Substitutions in a nanobody against a DUF4440 domain-containing protein

The target was a DUF4440 domain-containing protein from Bacteroidota.

Target sequence: MKFLHLLLILSSLISACSDSNTTAESAIFAAMQKQETAWNAGDIHTFMETYWHHDSLLFVGGVGPVYGWQNTLDRYLKTYPDTVAMGKLKFNIIQVNRLSSNHYFVLGNWQLTRAIGNASGHFTLLFEKIDNKWLIVADHSS

Starting nanobody sequence: QVQLQESGGGLVQAGGSLRLSCAASGSISPIEYGGWYRQAPGKQREFVAISTSTLQYYAGSVKGRFTISRDNAKNTVYLQMNSLEPEDTAVYYCNVNIGGTNYWGQGTQVTVSA

Predicted structure:
Amino acid sequence: MKFLHLLLILSSLISACSDSNTTAESAIFAAMQKQETAWNAGDIHTFMETYWHHDSLLFVGGVGPVYGWQNTLDRYLKTYPDTVAMGKLKFNIIQVNRLSSNHYFVLGNWQLTRAIGNASGHFTLLFEKIDNKWLIVADHSS
Amino acid sequence: QVQLQESGGGLVQAGGSLRLSCAASGSISPIEYGGWYRQAPGKQREFVAISTSTLQYYAGSVKGRFTISRDNAKNTVYLQMNSLEPEDTAVYYCNVNIGGTNYWGQGTQVTVSA
Repeated sequence: MKFLHLLLILSSLISACSDSNTTAESAIFAAMQKQETAWNAGDIHTFMETYWHHDSLLFVGGVGPVYGWQNTLDRYLKTYPDTVAMGKLKFNIIQVNRLSSNHYFVLGNWQLTRAIGNASGHFTLLFEKIDNKWLIVADHSS
Repeated sequence: QVQLQESGGGLVQAGGSLRLSCAASGSISPIEYGGWYRQAPGKQREFVAISTSTLQYYAGSVKGRFTISRDNAKNTVYLQMNSLEPEDTAVYYCNVNIGGTNYWGQGTQVTVSA
């Protein structure tokens, strides 16, 4: 039936034309799970794949802002030189807001369980859809 | 090839409950994450709930009334919908990721009468 399929096609066409909107939350949560899994495997390079690979990436940590993907990676590697320092990461996602078809805001809590002492804090993330991928373009973690 | 079978929709009075199921077959890989979206007449498809291996999240309009769950042995995602309201009337779609690929169900009508 073409008009029932047109409604399904309209849903599919809206999903295809705005597939970022209808799957954005799913992709964002997949990115957050990928970060947890990669960190807990000791793999900061895979953890970094959820960040926008660009010089304009913004990361703000405890010692202030860092600009660019490579500089952010270098900061993570310096701060967490081994799996003892990395510990085990757990996220708790508090709020997810759609700002536009291409931008989402995420508020969450992070926790590290480590033999050398537990750590925790909060983060805010700006996700942007770039080349059909949802990537972190700004991260403020405390 | 992956196939999704959605079930559990129907007509219910306000205050009632329904449980939606989305079972994946045709893959040796498990569901990596799964969720539910809905589309009411004349509106855009909207997010309802998602479950990953470690995270769960709900749209504000359903939080506290809906519960997403998974049965990994059956490769199935569920949405328990309690305290249903007429505003929950929509076609509900499951969305699952298996082996890095996203799959959509065909949709299940839920109608909540006043």

Nothing was measured at the bench; every structure and every effect on binding was a model's prediction.

The first mutant changed binder Leu55 to Ile (numbering runs sequentially along each chain). In the starting design, the initial reference, this CDR2 leucine lay against target Phe29, Met32 and Phe91. With isoleucine installed, the nanobody was predicted to be an inferior binder. Its pose shifted, and Ile55 traded target Phe91 for Glu36 and Ile93. Branching closer to the backbone probably suited this hydrophobic patch less well.

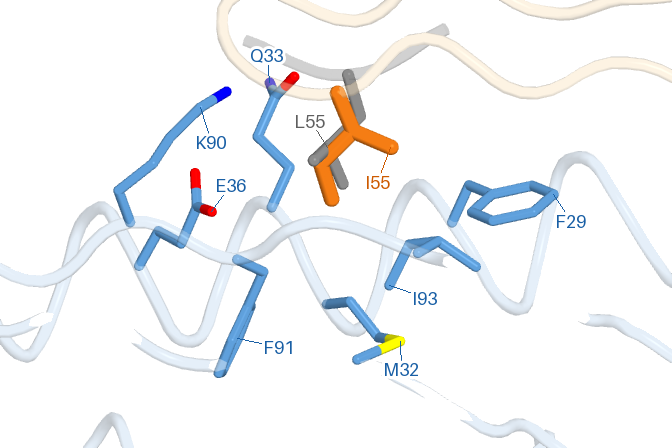
Binder Leu55 to Ile near target Phe29, Met32 and Phe91, with the old side chain gray, the new one orange and target residues blue. In every panel, a dashed line is a polar contact in that particular model; some don't hold up in repeat predictions, and the text doesn't count them.

The next mutant combined Thr54 to Ser in CDR2 with Thr101 to Lys in CDR3. Thr54 had hydrogen-bonded to target Glu36 and, through its backbone, Lys90; Thr101 had no lasting contact. Set against the reference, the mutant's predicted binding was judged better, and both substitutions were carried forward. In a shifted pose, Ser54 kept those bonds and added bonds to target Gln33, which binder Leu55 now touched too. Lys101 found no regular partner. Losing a methyl group may have let CDR2 settle closer, though neither substitution was tested alone.

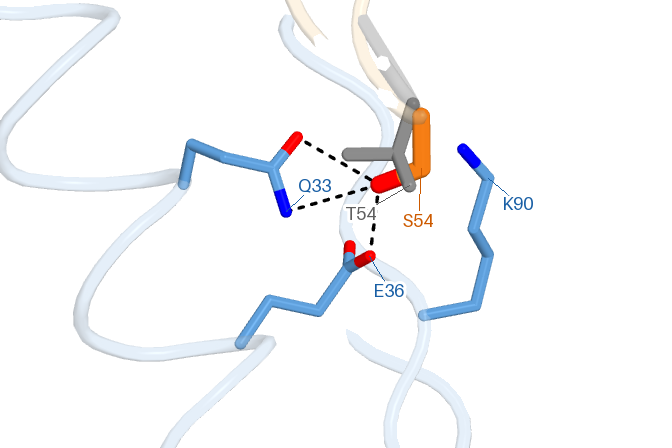
Binder Thr54 to Ser, with target Gln33, Glu36 and Lys90.

Consider binder Tyr33 to Phe in CDR1, where the tyrosine rested on Ser26 and Ala30 of the target helix. Relative to the reference, computed affinity was greatly lowered. The mutant could not be placed reliably on the target. The hydroxyl apparently mattered, although the tyrosine's contacts, which included no hydrogen bond to the target, did not explain why.

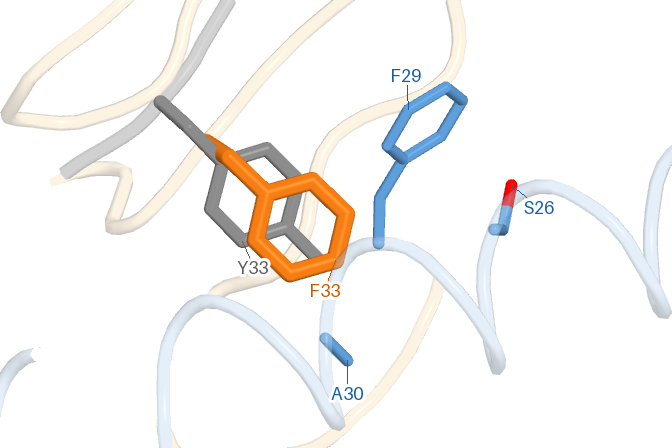
Binder Tyr33 to Phe, with target Ser26, Phe29 and Ala30.

Binder Tyr33 to Phe was then paired with Tyr57 to Phe in CDR2. While Tyr33 lay on the helix, Tyr57 touched target Phe29 and the strand residues Ile93, Gln95 and Val96, and hydrogen-bonded to the Val96 backbone. With both phenylalanines installed, the nanobody was expected to be a far poorer binder. No dependable complex emerged. Since the substitution at 33 had been damaging alone, this revealed little about position 57.

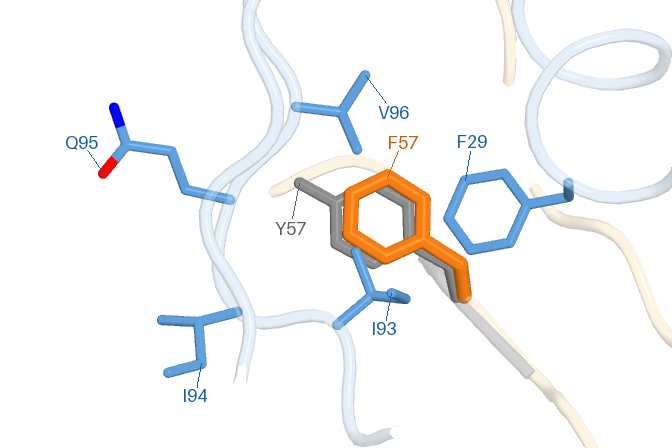
Binder Tyr57 to Phe, overlaid on the reference pose beside target Phe29, Ile93 and Val96.

Another mutant changed binder Leu55 to Phe, replacing the side chain nestled among target Phe29, Met32, Gln33 and Phe91. Its modelled binding was judged far worse than that of the reference, and its position on the target was uncertain. Taken with the isoleucine result, this suggested that the site required leucine's shape as well as its hydrophobicity.

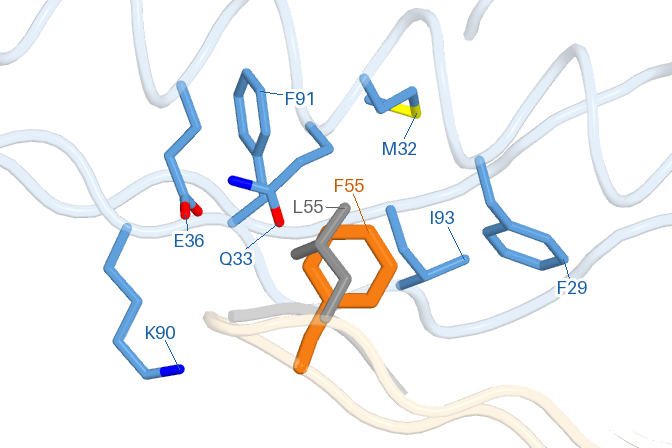
Binder Leu55 to Phe, among target Phe29, Met32, Gln33 and Phe91.

Take Ser53 to Tyr with Tyr57 to Ser, both in CDR2. Ser53 had bonded to target Gln33 through side chain and backbone, and Tyr57 had spanned the target's helix and strand. Predicted affinity fell sharply, and no trustworthy arrangement was found. Crowding at 53, loss of the ring at 57, or both could have been responsible.

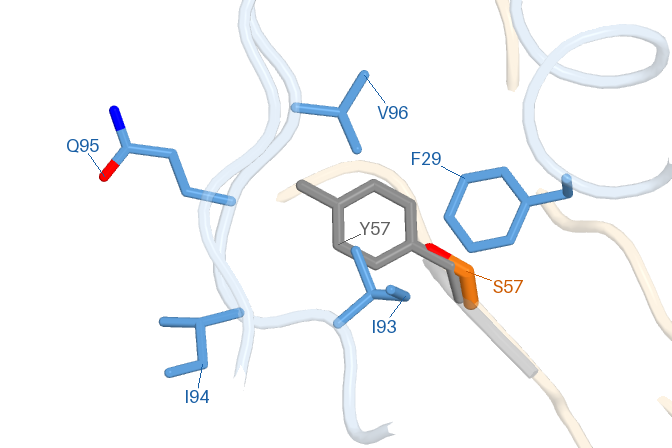
Binder Tyr57 to Ser, overlaid on the reference pose near target Phe29, Gln95 and Val96.

The same partners of target Gln33 and the strand were next altered by Ser53 to Thr and Tyr57 to Asp. With these in place, the nanobody was predicted to be a much inferior binder. Its contacts could not be established. Aspartate would have brought a short, charged group to a largely nonpolar surface, a plausible penalty, but threonine's extra methyl might also have contributed.

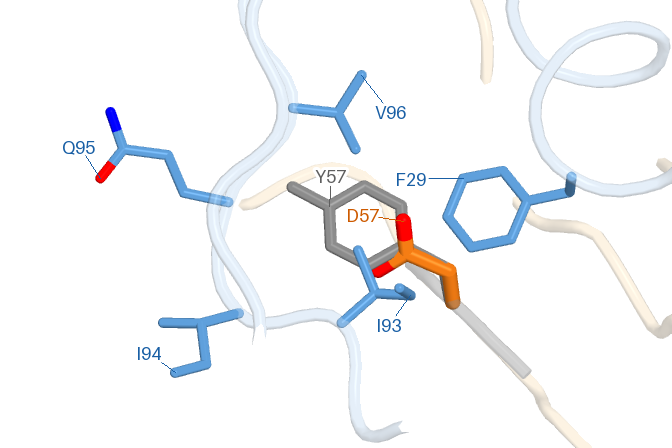
Binder Tyr57 to Asp, overlaid on the reference pose near target Phe29, Ile93 and Val96.

Binder Gln56 to Ile replaced a CDR2 residue with no persistent target contact. Compared with the reference, its computed binding was judged better, and it became the new reference. Ile56 did not engage the target either, so contacts did not explain the gain. A beta-branched residue might have steadied the backbone between binder Leu55 and Tyr57.

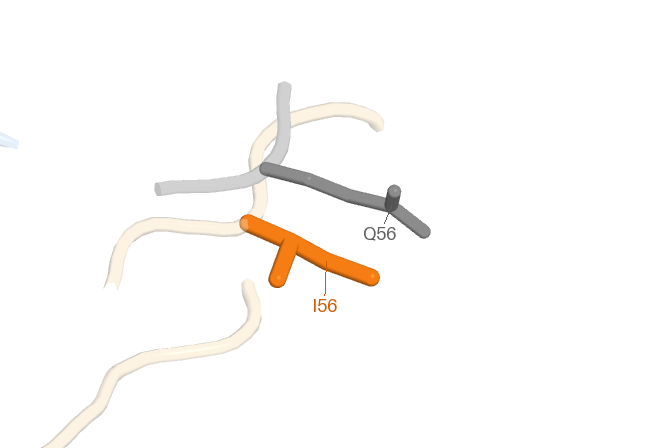
Binder Gln56 to Ile, with no target residue near enough to draw.

Consider next Asn102 to Arg in CDR3, where the asparagine had no consistent hold on the target. Expected affinity dropped far below that of the reference. No clear binding mode was obtained, so the cause remained open; a long, positively charged side chain may have been hard to accommodate there.

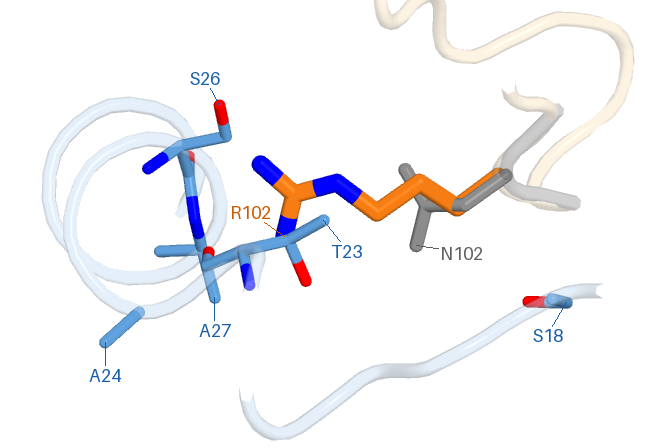
Binder Asn102 to Arg, overlaid on the reference pose near target Thr23, Ala24 and Ser26.

Binder Tyr33 to Thr came together with Ser54 to Ala. In this reference, Tyr33 touched target Ala30, and Ser54 bonded to target Gln33, Glu36 and Lys90. Carrying both substitutions, the nanobody was modelled as a far weaker binder. It had no well-defined placement. One substitution removed an aromatic ring and the other a hydrogen-bonding hydroxyl, and either loss could have been costly.

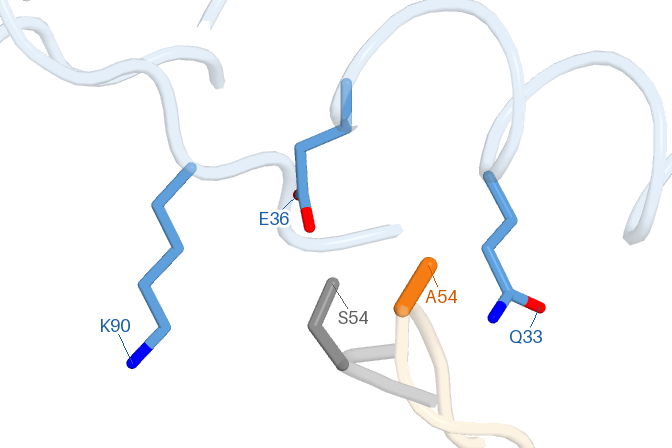
Binder Ser54 to Ala, with target Gln33, Glu36 and Lys90.

The following mutant joined binder Ser53 to Asn with Tyr57 to Phe. The old residues had hydrogen-bonded to target Gln33 and the Val96 backbone, respectively. Against the reference, predicted binding was judged far worse. The pose moved, and Asn53 bonded to Gln33 only through its backbone. Phe57 retained the tyrosine's packing but lost the bond to Val96. This suggested that the hydroxyl groups mattered, without separating their contributions.

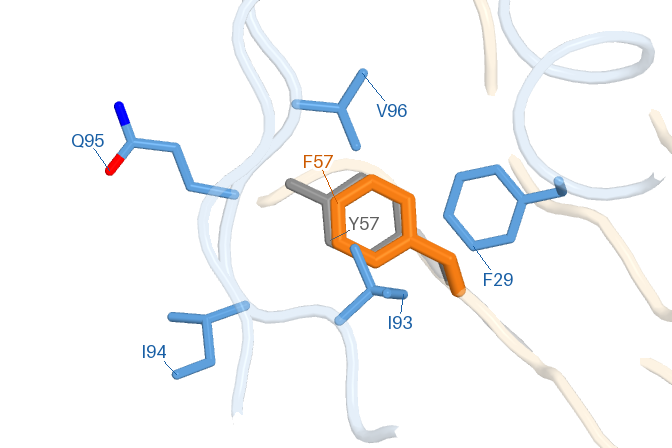
Binder Tyr57 to Phe, with target Phe29, Ile93, Gln95 and Val96.

Now take binder Ser29 to Phe in CDR1 with Asn102 to Gln in CDR3. Neither old residue had maintained contact with the target. Relative to the reference, computed affinity was raised, and both substitutions were kept. Binder Phe29 gained no stable contact, but Gln102 lay against target Asn21 and Thr22 and bonded to Asn21 through its own backbone. As the pose shifted, binder Asn95 and Trp104 also reached Asn21, and binder Tyr37 exchanged hydrogen bonding with target Ser26 for a bond to Thr23. A closer fit around the start of the helix was a likely reason, though neither substitution could be credited alone.

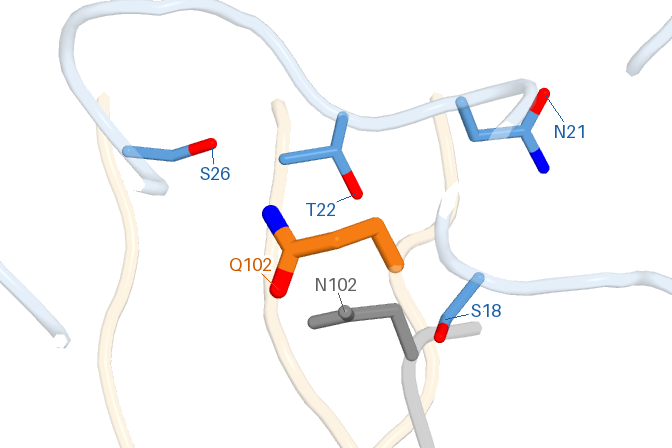
Binder Asn102 to Gln, with target Ser18, Asn21, Thr22 and Ser26.

Binder Ser54 to His was then combined with Lys101 to Gln. Ser54 had bonded to target Glu36 and Lys90, whereas Lys101 lacked a steady partner. With this pair installed, the nanobody was expected to be a much poorer binder. The complex could not be modelled with confidence. An imidazole ring may have been too large for the serine's site, although an effect of the lost charge at 101 was not excluded.

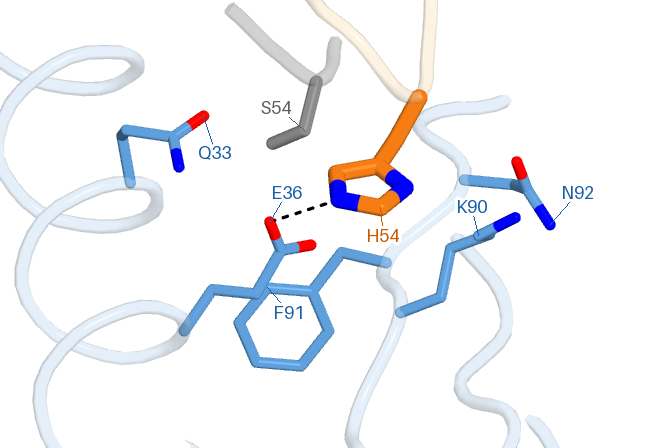
Binder Ser54 to His, with target Gln33, Glu36, Lys90 and Phe91.

Binder Ser54 to Leu changed only that partner of target Glu36 and Lys90. Its computed binding was judged far worse than the reference's, and no reliable pose resulted. Leucine added bulk and offered no side-chain hydrogen bond. A preference for a small hydroxyl-bearing residue would account for this and agree with the alanine and histidine mutants.

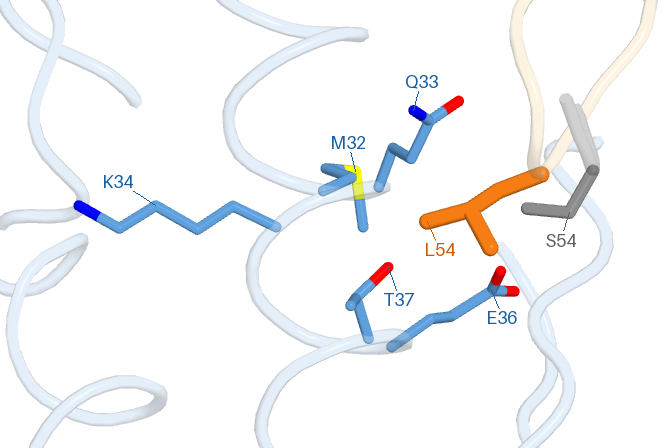
Binder Ser54 to Leu, overlaid on the reference pose near target Gln33, Glu36 and Thr37.

Consider binder Ser53 to Lys with Ser54 to Thr, replacing serines that between them bonded to target Gln33, Glu36 and Lys90. Predicted affinity was steeply lowered, and the binding geometry was unresolved. Threonine at 54 had been accommodated in the starting design, making the long, charged lysine the likelier cause, though it was not tested separately.

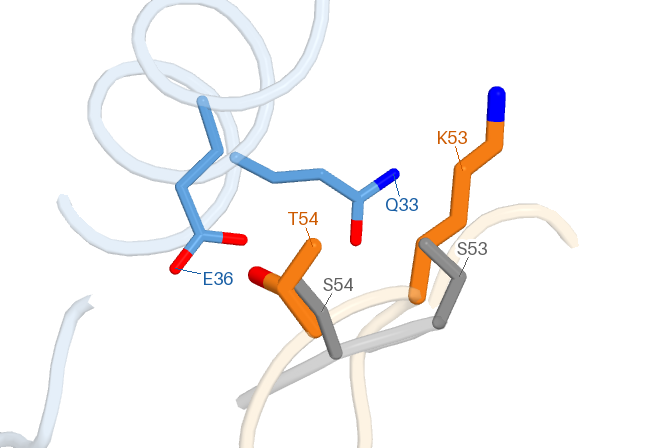
Binder Ser53 to Lys and Ser54 to Thr, overlaid on the reference pose beside target Gln33 and Glu36.

Binder Ser53 to Arg was paired with Tyr57 to Pro. Ser53 had bonded to target Gln33, and Tyr57 had covered target Phe29 and the neighbouring strand. With both installed, the nanobody was predicted to be a far inferior binder. No convincing placement was found. Proline removed the aromatic ring and hydroxyl and may have distorted the backbone, while arginine may have crowded the serine's site.

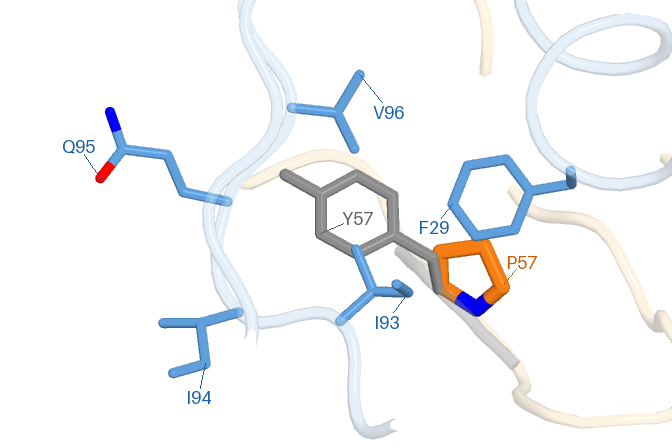
Binder Tyr57 to Pro, overlaid on the reference pose near target Phe29, Ile93 and Val96.

The best design overall carried Ser29 to Phe, Thr54 to Ser, Gln56 to Ile, Thr101 to Lys and Asn102 to Gln. It was predicted to bind far better than the starting nanobody, with a confidently modelled interface.

Final sequence: QVQLQESGGGLVQAGGSLRLSCAASGSIFPIEYGGWYRQAPGKQREFVAISTSSLIYYAGSVKGRFTISRDNAKNTVYLQMNSLEPEDTAVYYCNVNIGGKQYWGQGTQVTVSA

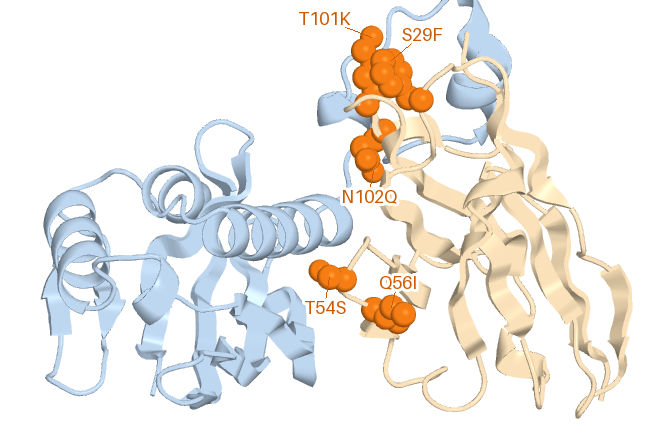
The whole final complex, with the target pale blue, the binder pale orange and side chains that differ from the start as orange spheres.

For this target, the predictions favored an interface centred on CDR2. Binder Ile50, Thr52, Leu55 and Tyr57 gathered around target Phe29, with leucine preferred at 55 and tyrosine at 57 supplying both a ring and a bond to the target Val96 backbone. Small hydroxyl-bearing residues at binder positions 52 to 54 suited target Gln33 and Glu36. Binder Tyr33 and the framework residue Phe47 lay along the helix, while binder Tyr37, Asn95, Gln102 and Trp104 held its beginning, around target Asn21 to Thr23.

The predictions disfavored isoleucine or phenylalanine at binder position 55, phenylalanine at 33, bulky residues at 54 and arginine at 102. Every mutant that enlarged Ser53 or replaced Tyr57 also fared much worse, although those substitutions always came in pairs. What the predictions favored was keeping the central contacts nearly intact and varying the residues around them that had not yet engaged the target.